The target is an EVE domain-containing protein from Hyphomicrobiales.

Target sequence: MPDVSVYVFSSKNITNIWAGYGAETWAVAIGSETTNKGKKTKAAKMPVGSFGLLYCEPWKAFTVPFVTCSEADPLNTESEIWEGQWMLPFRFRALGSPRHRLAGHEILSLPGAKERGTTNYANYLTVQGNFAFQPSSIDQRDWHALVSQLVGK

Starting nanobody sequence: EVKLVESGGGLVQPGGSLRLSCAASGRRFRTIQSGWYRQTPGKQRDLVAGIPGDVELYYGDSVKGRFTISRDNTKNTVYLQMNSLKPEDTAVYYCAAIIREGSRRHVRRYWGQGTQVTVSS

Predicted complex (target, then binder):
Amino acid sequence: MPDVSVYVFSSKNITNIWAGYGAETWAVAIGSETTNKGKKTKAAKMPVGSFGLLYCEPWKAFTVPFVTCSEADPLNTESEIWEGQWMLPFRFRALGSPRHRLAGHEILSLPGAKERGTTNYANYLTVQGNFAFQPSSIDQRDWHALVSQLVGK
Amino acid sequence: EVKLVESGGGLVQPGGSLRLSCAASGRRFRTIQSGWYRQTPGKQRDLVAGIPGDVELYYGDSVKGRFTISRDNTKNTVYLQMNSLKPEDTAVYYCAAIIREGSRRHVRRYWGQGTQVTVSS
């Protein structure tokens, strides 16, 4: 079975999750010049039509599967959806809302994660902010199950 | 340009009720999402209740069963009915909305100016 690339973006702020979902827009924190250069390089590799997923740190849960509708813009910042300025904005089409969530530990029960012997879900779906725009490679069955649960009924 | 105007805040005793209103006005806009947020000094704004879609509702754990969010689309107004108020509900309450103006390129978040709710004996 071919693997699926999934871009995970994390937030420490529940209100930013809802706002990003509502605007169908995401962007990432501005850091040091070195960190920003790294983010720009990784972001340039994310094509339109990429699969994405949000992770809400306060919930320790995944939410809002999406498909990108634009590339990340290295020449722009987002300043109207969230407080402050955020870099590398991109647009997406949400497949589910923040009302539907999958706890991080539940990732370990998915077929592909089990077959790989995954014991830490962050090794399967990368949630660390330093890894923004770095795709996770997961089993296609797991992506389908994840989306099915997060679209809801 | 769209404008959000909150009303209904004030001083109440513990156990009391208040009804907040948030009227949206402007030309050729569509509200995508609405929410009520609250903020105490020194903290970030917290989402209290939201209407992320036409029929789905969200409530923060601390207000479930006590607060009810609703919308009147004919008046472009969102309400927050707050019952069984506690001192810890004291905060500035902000109405917020994600709004599309004309084209899809004009999607942005609007905030009201806030209304004070004080719960004190």

Every structure and binding outcome here is a computed prediction, and none is a measurement.

We begin with R109L, in the binder's CDR3. The starting design, our parent sequence for now, has no reliable placement on the target, so we cannot say what R109 touches. R109L: a worse binder, by prediction. The leucine variant cannot be placed either, which leaves no contacts to explain the drop. We keep the arginine.

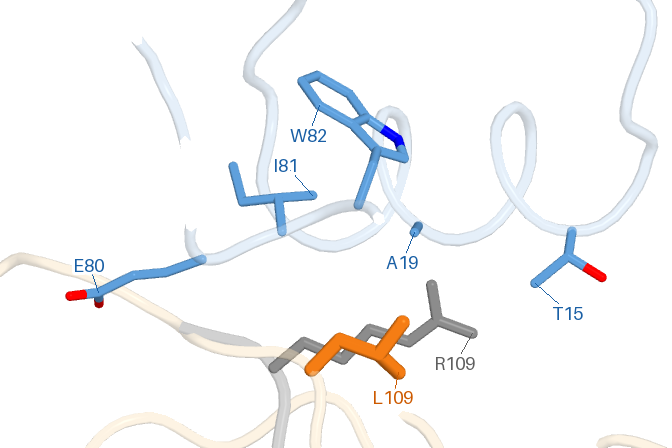
R109L near target T15, A19, E80, I81 and W82, with the old side chain gray, the new one orange and target residues blue. Here and below, any dashes link polar atoms that lie close in one sampled model; the discussion ignores those that don't recur across predictions.

Next we pair Y58L in CDR2 with R108K in CDR3, again with no known contacts for the old residues. The predicted consequence: greatly strengthened binding. The nanobody now settles on a definite site. Its L58 rests against target W18, P98 and R99, while its K108 lies against target E80 and forms a salt bridge with it. Leucine may fit beside the tryptophan better than the larger tyrosine, and lysine keeps the positive charge that suits a glutamate. We cannot divide the credit, and both edits enter the parent sequence.

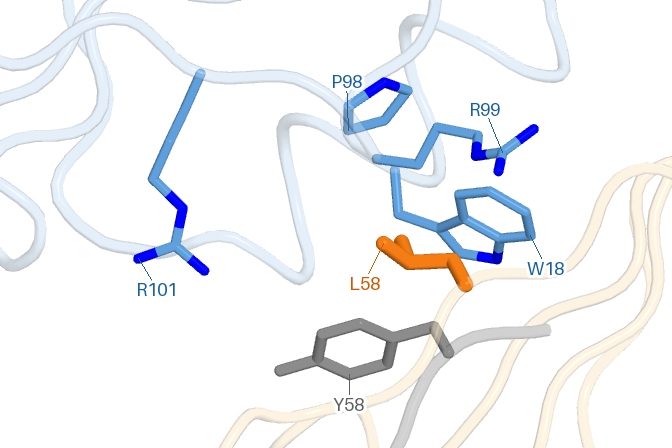
Y58L, with target W18, P98, R99 and R101.

Now take Q33P, in CDR1. The binder's Q33 sits against W18 and G22 on a target helix, and hydrogen bonds to both the backbone and the side chain of W18. Predicted binding after Q33P is much weaker, and the model can no longer place the binder with confidence. Proline cannot donate a hydrogen bond and also restricts the backbone, and either could be responsible. Q33 stays.

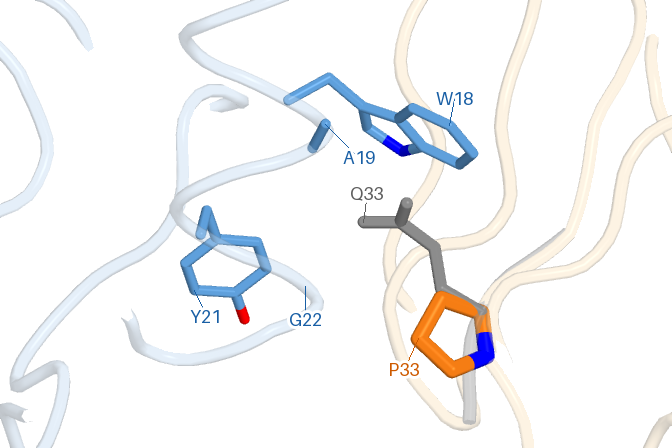
Q33P beside target W18, A19, Y21 and G22.

What about S34Y in CDR1 together with R109W? Binder S34 only grazes target W18. Binder R109 makes a backbone-to-backbone hydrogen bond with target E80, and it both leans on target I81 and hydrogen bonds to that residue's backbone. This variant's predicted engagement with the target fades sharply. No dependable pose remains. There may be too little room for the large rings, though either edit alone could be the cause. We keep neither.

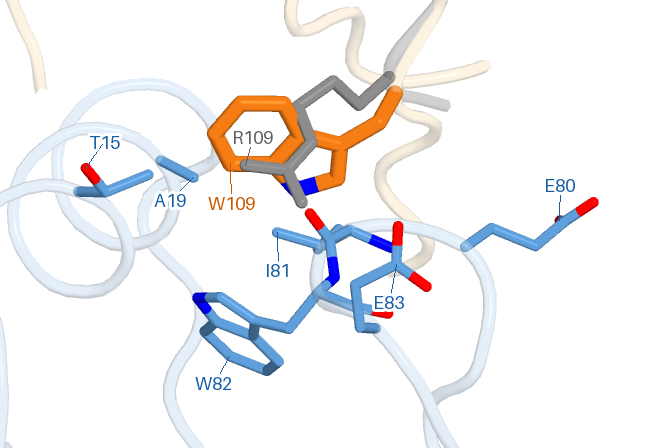
R109W, with the variant laid onto the earlier design's pose, near target T15, A19, E80, I81, W82 and E83.

Consider V107P, at a CDR3 valine that rests on target A23. V107P is expected to make the nanobody a much tighter binder than the parent sequence. Proline keeps the A23 contact, but the pose shifts. Binder I32 meets target G22, binder D54 forms a salt bridge with target R99, and binder Q33 leaves target W18 to hydrogen bond with the backbone of target T15. Proline may stiffen CDR3 in a useful shape while still offering the alanine a nonpolar surface. We carry it forward.

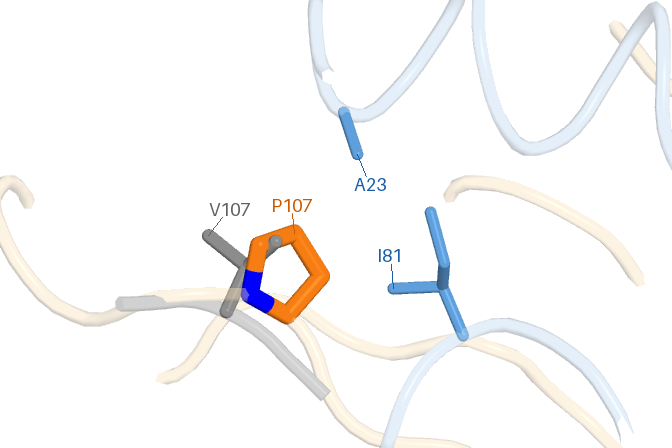
V107P, with target A23 and I81.

We turn to L57I, at a CDR2 leucine with no consistent target contact. L57I: a far worse binder in the prediction. The isoleucine just brushes target R99, and the pose moves. Binder Q33 returns to target W18, and the contacts with target G22, T15 and R99 that arrived with V107P are lost. Isoleucine branches closer to the backbone and might disturb this loop, but its own contacts do not explain so large a drop. We keep L57.

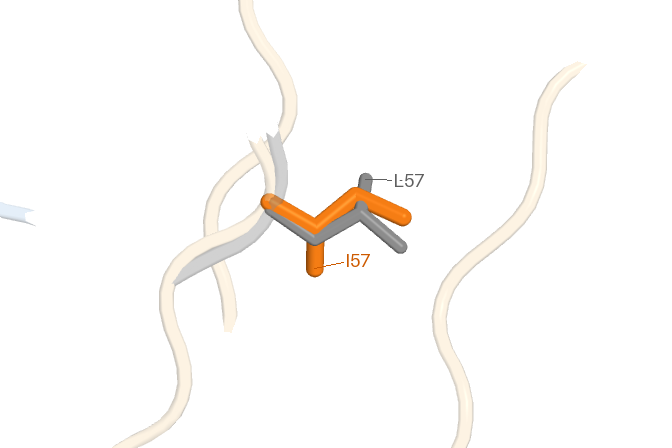
L57I, with the old binder laid onto the new pose and no target residue close enough to draw.

The next variant combines G53L in CDR2 with I98L and K108F in CDR3. Binder G53 lightly touches target W18, binder I98 sits against target A19 and I81, and binder K108 lies along target E80. The computed consequence: greatly weakened binding, with no trustworthy pose. Phenylalanine removes a positive charge beside a glutamate, and leucine may crowd the space a glycine leaves, but we cannot single out one edit. The parent sequence stands.

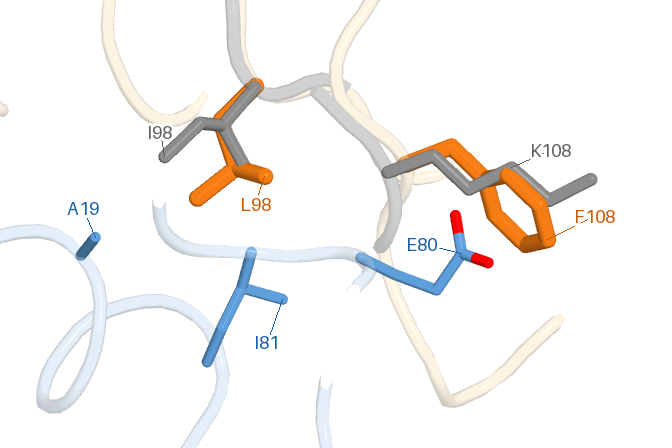
I98L and K108F near target A19, E80 and I81.

Now G53A comes with L58I. Binder G53 is at the edge of target W18, and in the current pose binder L58 rests on target I14. Modelled binding after these edits is much weaker. A53 finds no steady partner, and I58 only skims target I14, T15 and W18. Elsewhere, binder R109 gains contact with target E83, while binder H106 loses target E80. Leucine's shape may fill this patch better, or position 53 may need glycine's flexibility. We drop both edits.

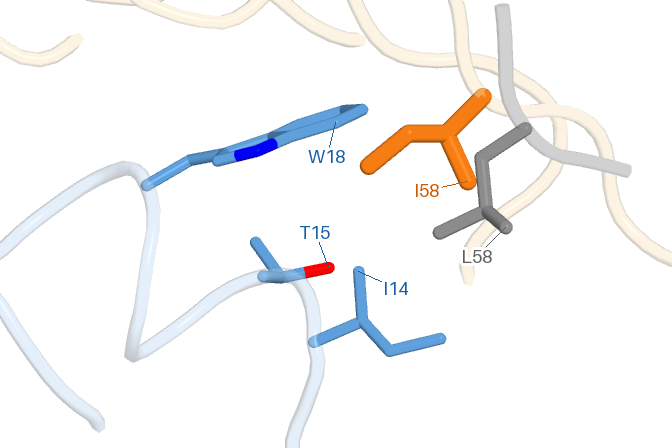
L58I beside target I14, T15 and W18.

Back in CDR3, we try R109M, where the arginine's backbone hydrogen bonds to that of target E80. The R109M variant's engagement with the target is predicted to fade. Methionine keeps the backbone bond and adds packing against target I81. The pose shifts, however, with the same exchange of contacts we saw for L57I, including loss of the salt bridge from binder D54 to target R99. Arginine's charge or hydrogen bonding may matter near this acidic target loop. R109 remains.

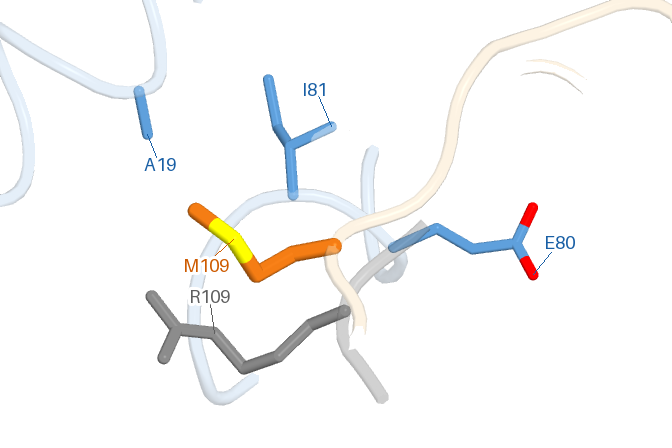
R109M, with target A19, E80 and I81.

E56R reverses a charge in CDR2, where the glutamate forms a salt bridge with target R101. By prediction, E56R makes the nanobody a much looser binder than the parent sequence. The bridge is gone, and the arginine barely reaches target V151. In the shifted pose, binder Q33 moves to target W18 and binder Y37 meets target T15, but binder D54 and I98 lose target R99 and I81, respectively. A positive charge is probably unwelcome near the target's arginines, and we keep E56.

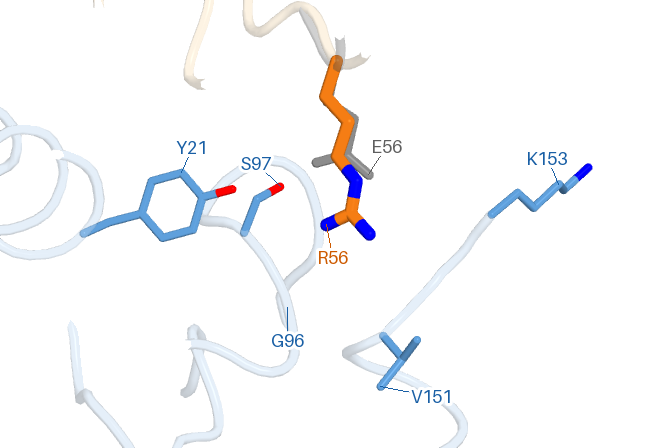
E56R, with the old binder laid onto the new pose, among target Y21, G96, S97, V151 and K153.

Then we have E56Q with R109K, editing the residues that bridge to target R101 and pair with the backbone of target E80. E56Q plus R109K: a far worse binder, as computed. K109 preserves the backbone bond, while Q56 lies against target W18 and has no salt bridge. Binder I98 also loses target A19, and binder H106 loses target E80. A need for negative charge at 56 would fit both this result and E56R, although the lysine may contribute. Neither edit is kept.

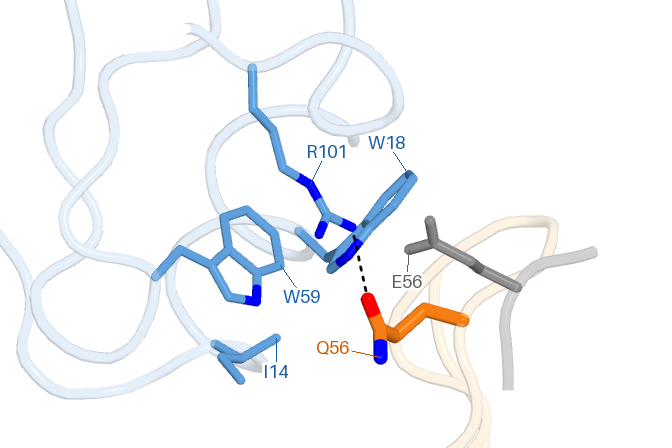
E56Q near target I14, W18, W59 and R101.

Let's look at T31I, P52T and I98L, one edit in each CDR. Binder T31 has no regular partner, binder P52 rests on target W18, and binder I98 contacts target A19 and I81. The predicted consequence: strengthened binding. L98 keeps those partners and extends along the target helix to G22 and A23. I31 still has no steady contact, and T52 only grazes target W18 and Y21.

The pose also shifts. Binder Q33 trades target T15 for W18, and binder I32 and D54 lose target G22 and R99. That exchange also accompanied losing variants, so it hardly explains the gain by itself. Leucine's broader nonpolar contact is a plausible reason, though it is not tested alone. All three edits join the parent sequence.

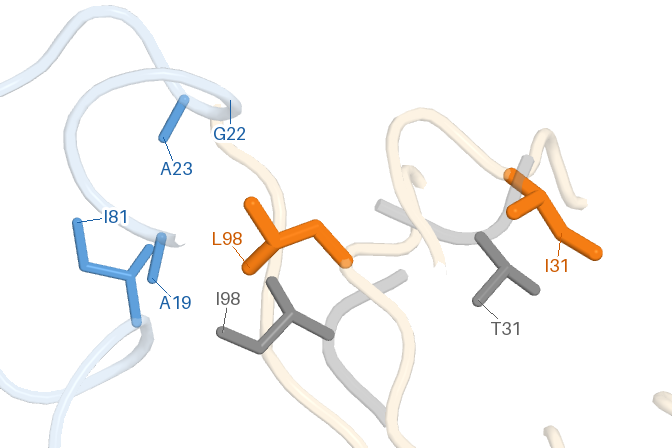
I98L and T31I, with target A19, G22, A23 and I81.

From here we make I51V in CDR2 and L98T. Binder I51 brushes target W18, and binder L98 covers target A19, G22, A23 and I81. Binding after this pair is expected to be weaker. V51 brushes W18 as before, but T98 retains only a light touch on A23. Despite some new packing elsewhere, binder Q33 loses its hydrogen bond to the target W18 side chain, and binder R109 its bond to the target I81 backbone. Threonine is probably too short and polar for this patch. We set both edits aside.

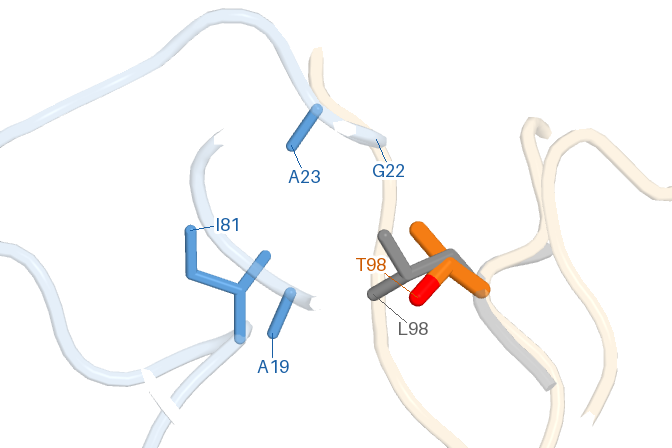
L98T beside target A19, G22, A23 and I81.

Another variant joins I32R in CDR1 with L98F. Binder I32 now scarcely touches target G22, while L98 spans the target helix and I81. This variant's modelled engagement with the target fades sharply. R32 gains a salt bridge with target E24, and F98 keeps the helix contacts but loses I81. Other contacts rearrange: some appear, but binder L47 leaves target I14, binder H106 leaves target T25, and binder D61 loses its salt bridge to target R101. Accommodating either larger residue may cost more than the new bridge provides. We keep neither.

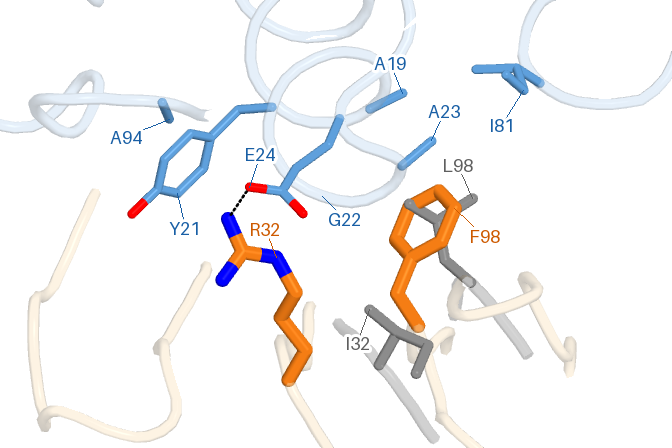
L98F and I32R among target A19, Y21, G22, A23, E24, I81 and A94.

Now for Q33F with R109Q. Binder Q33 packs and hydrogen bonds at target W18, and binder R109 bonds to the backbone of target E80 and I81 while leaning on I81. These edits are predicted to make a much looser binder than the parent sequence. The model finds no convincing placement. Phenylalanine lacks glutamine's hydrogen-bonding amide, and glutamine lacks arginine's reach and charge, so both anchors may suffer. The parent sequence is unchanged.

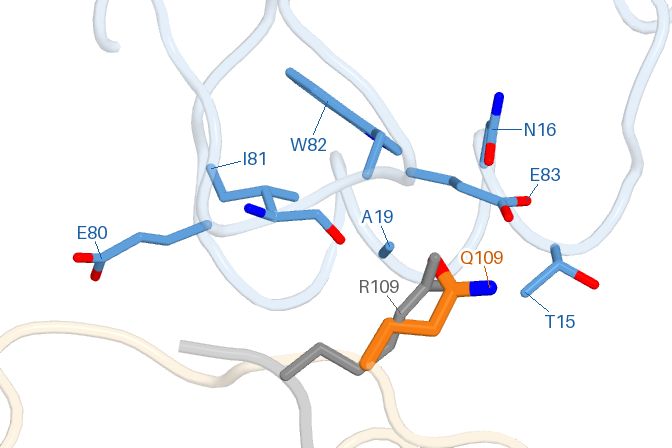
R109Q, with target T15, N16, A19, E80, I81, W82 and E83.

L57I comes up again, this time with the leucine just brushing target R99. L57I: essentially no change in predicted binding. Isoleucine makes the same faint contact, and we stay with leucine. Why the difference from before? Earlier, this edit came with a shift in pose. The present parent sequence has already made that exchange of contacts, so it may have less to lose.

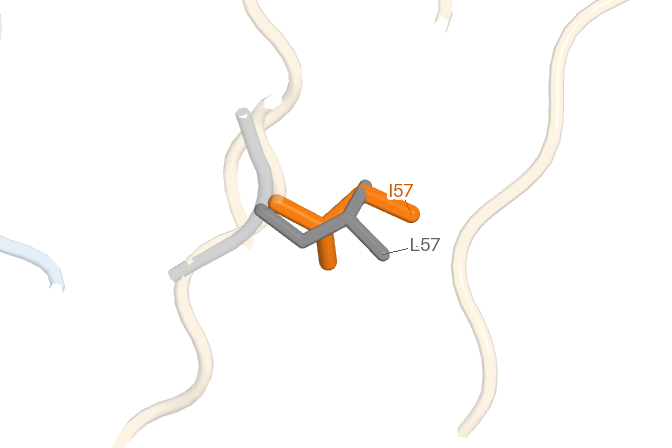
L57I, with no target residue near enough to be drawn.

Next, S34Y is paired with L98V. Binder S34 lightly touches target W18, and binder L98 lies across target A19, G22, A23 and I81. The expected consequence: greatly weakened binding. Y34 has no stable contact and V98 barely reaches I81, although binder I32 now rests on target G22. Valine, like threonine, seems too short for this patch. But S34Y also appeared in an earlier losing variant and may share the blame. Both edits are dropped.

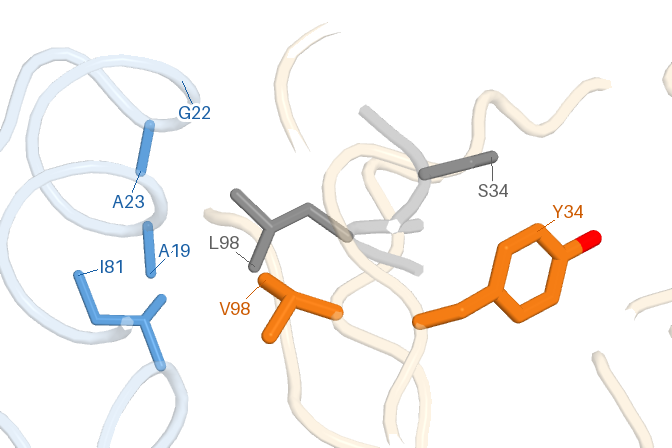
L98V and S34Y near target A19, G22, A23 and I81.

Take Q33Y with L98M, replacing the glutamine that hydrogen bonds to target W18 and the leucine that lies between the target helix and I81. Computed binding after these edits is much weaker, and no reliable pose emerges. Methionine is a fairly conservative replacement, so the loss of glutamine is the likelier cause, in keeping with the other edits at 33, though this pair cannot prove it. We keep Q33 and L98.

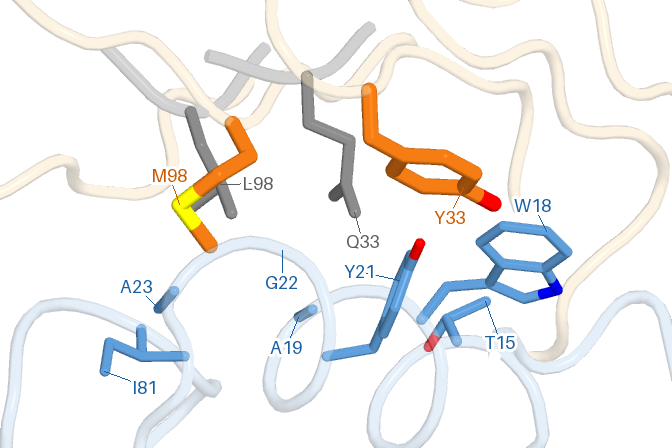
L98M and Q33Y, with target T15, W18, A19, Y21, G22, A23 and I81.

The best design overall is therefore the variant that added T31I, P52T and I98L to the earlier Y58L, R108K and V107P. It is predicted to bind far better than the starting nanobody, with a confidently modelled interface.

Final sequence: EVKLVESGGGLVQPGGSLRLSCAASGRRFRIIQSGWYRQTPGKQRDLVAGITGDVELLYGDSVKGRFTISRDNTKNTVYLQMNSLKPEDTAVYYCAALIREGSRRHPKRYWGQGTQVTVSS

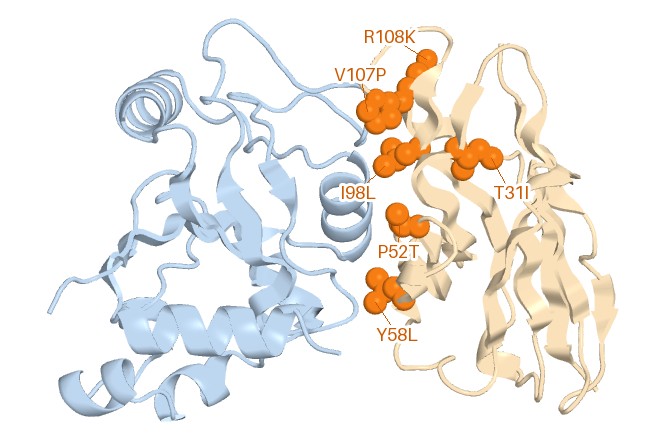
The whole final complex, with the target pale blue, the binder pale orange and the side chains that differ from the start as orange spheres.

So what does this target want? Along its helical surface from I14 to A23, the predictions favor nonpolar side chains of a particular shape. Binder L58 covers target I14, W18 and the nearby P98, binder L98 spans the helix and target I81, and binder P107 rests on target A23. The binder's framework helps, with Y37 on target T15 and L47 on target I14 and W18. Amid this packing, glutamine at binder position 33 supplies hydrogen bonds to target W18.

At the target's loops, the predictions favor complementary charge and hydrogen bonding. Binder E56 and D61 form salt bridges with target R99 and R101, respectively. On the acidic loop, binder H106 hydrogen bonds to target E78, binder K108 lies against target E80, and binder R109 holds the backbone of target E80 and I81.

The predictions argue against replacing binder Q33 or R109, or giving up the negative charge at 56. With less certainty, because those edits came in combinations, they also disfavor short or aromatic residues at binder position 98, tyrosine at 34, and replacing the glycine at 53.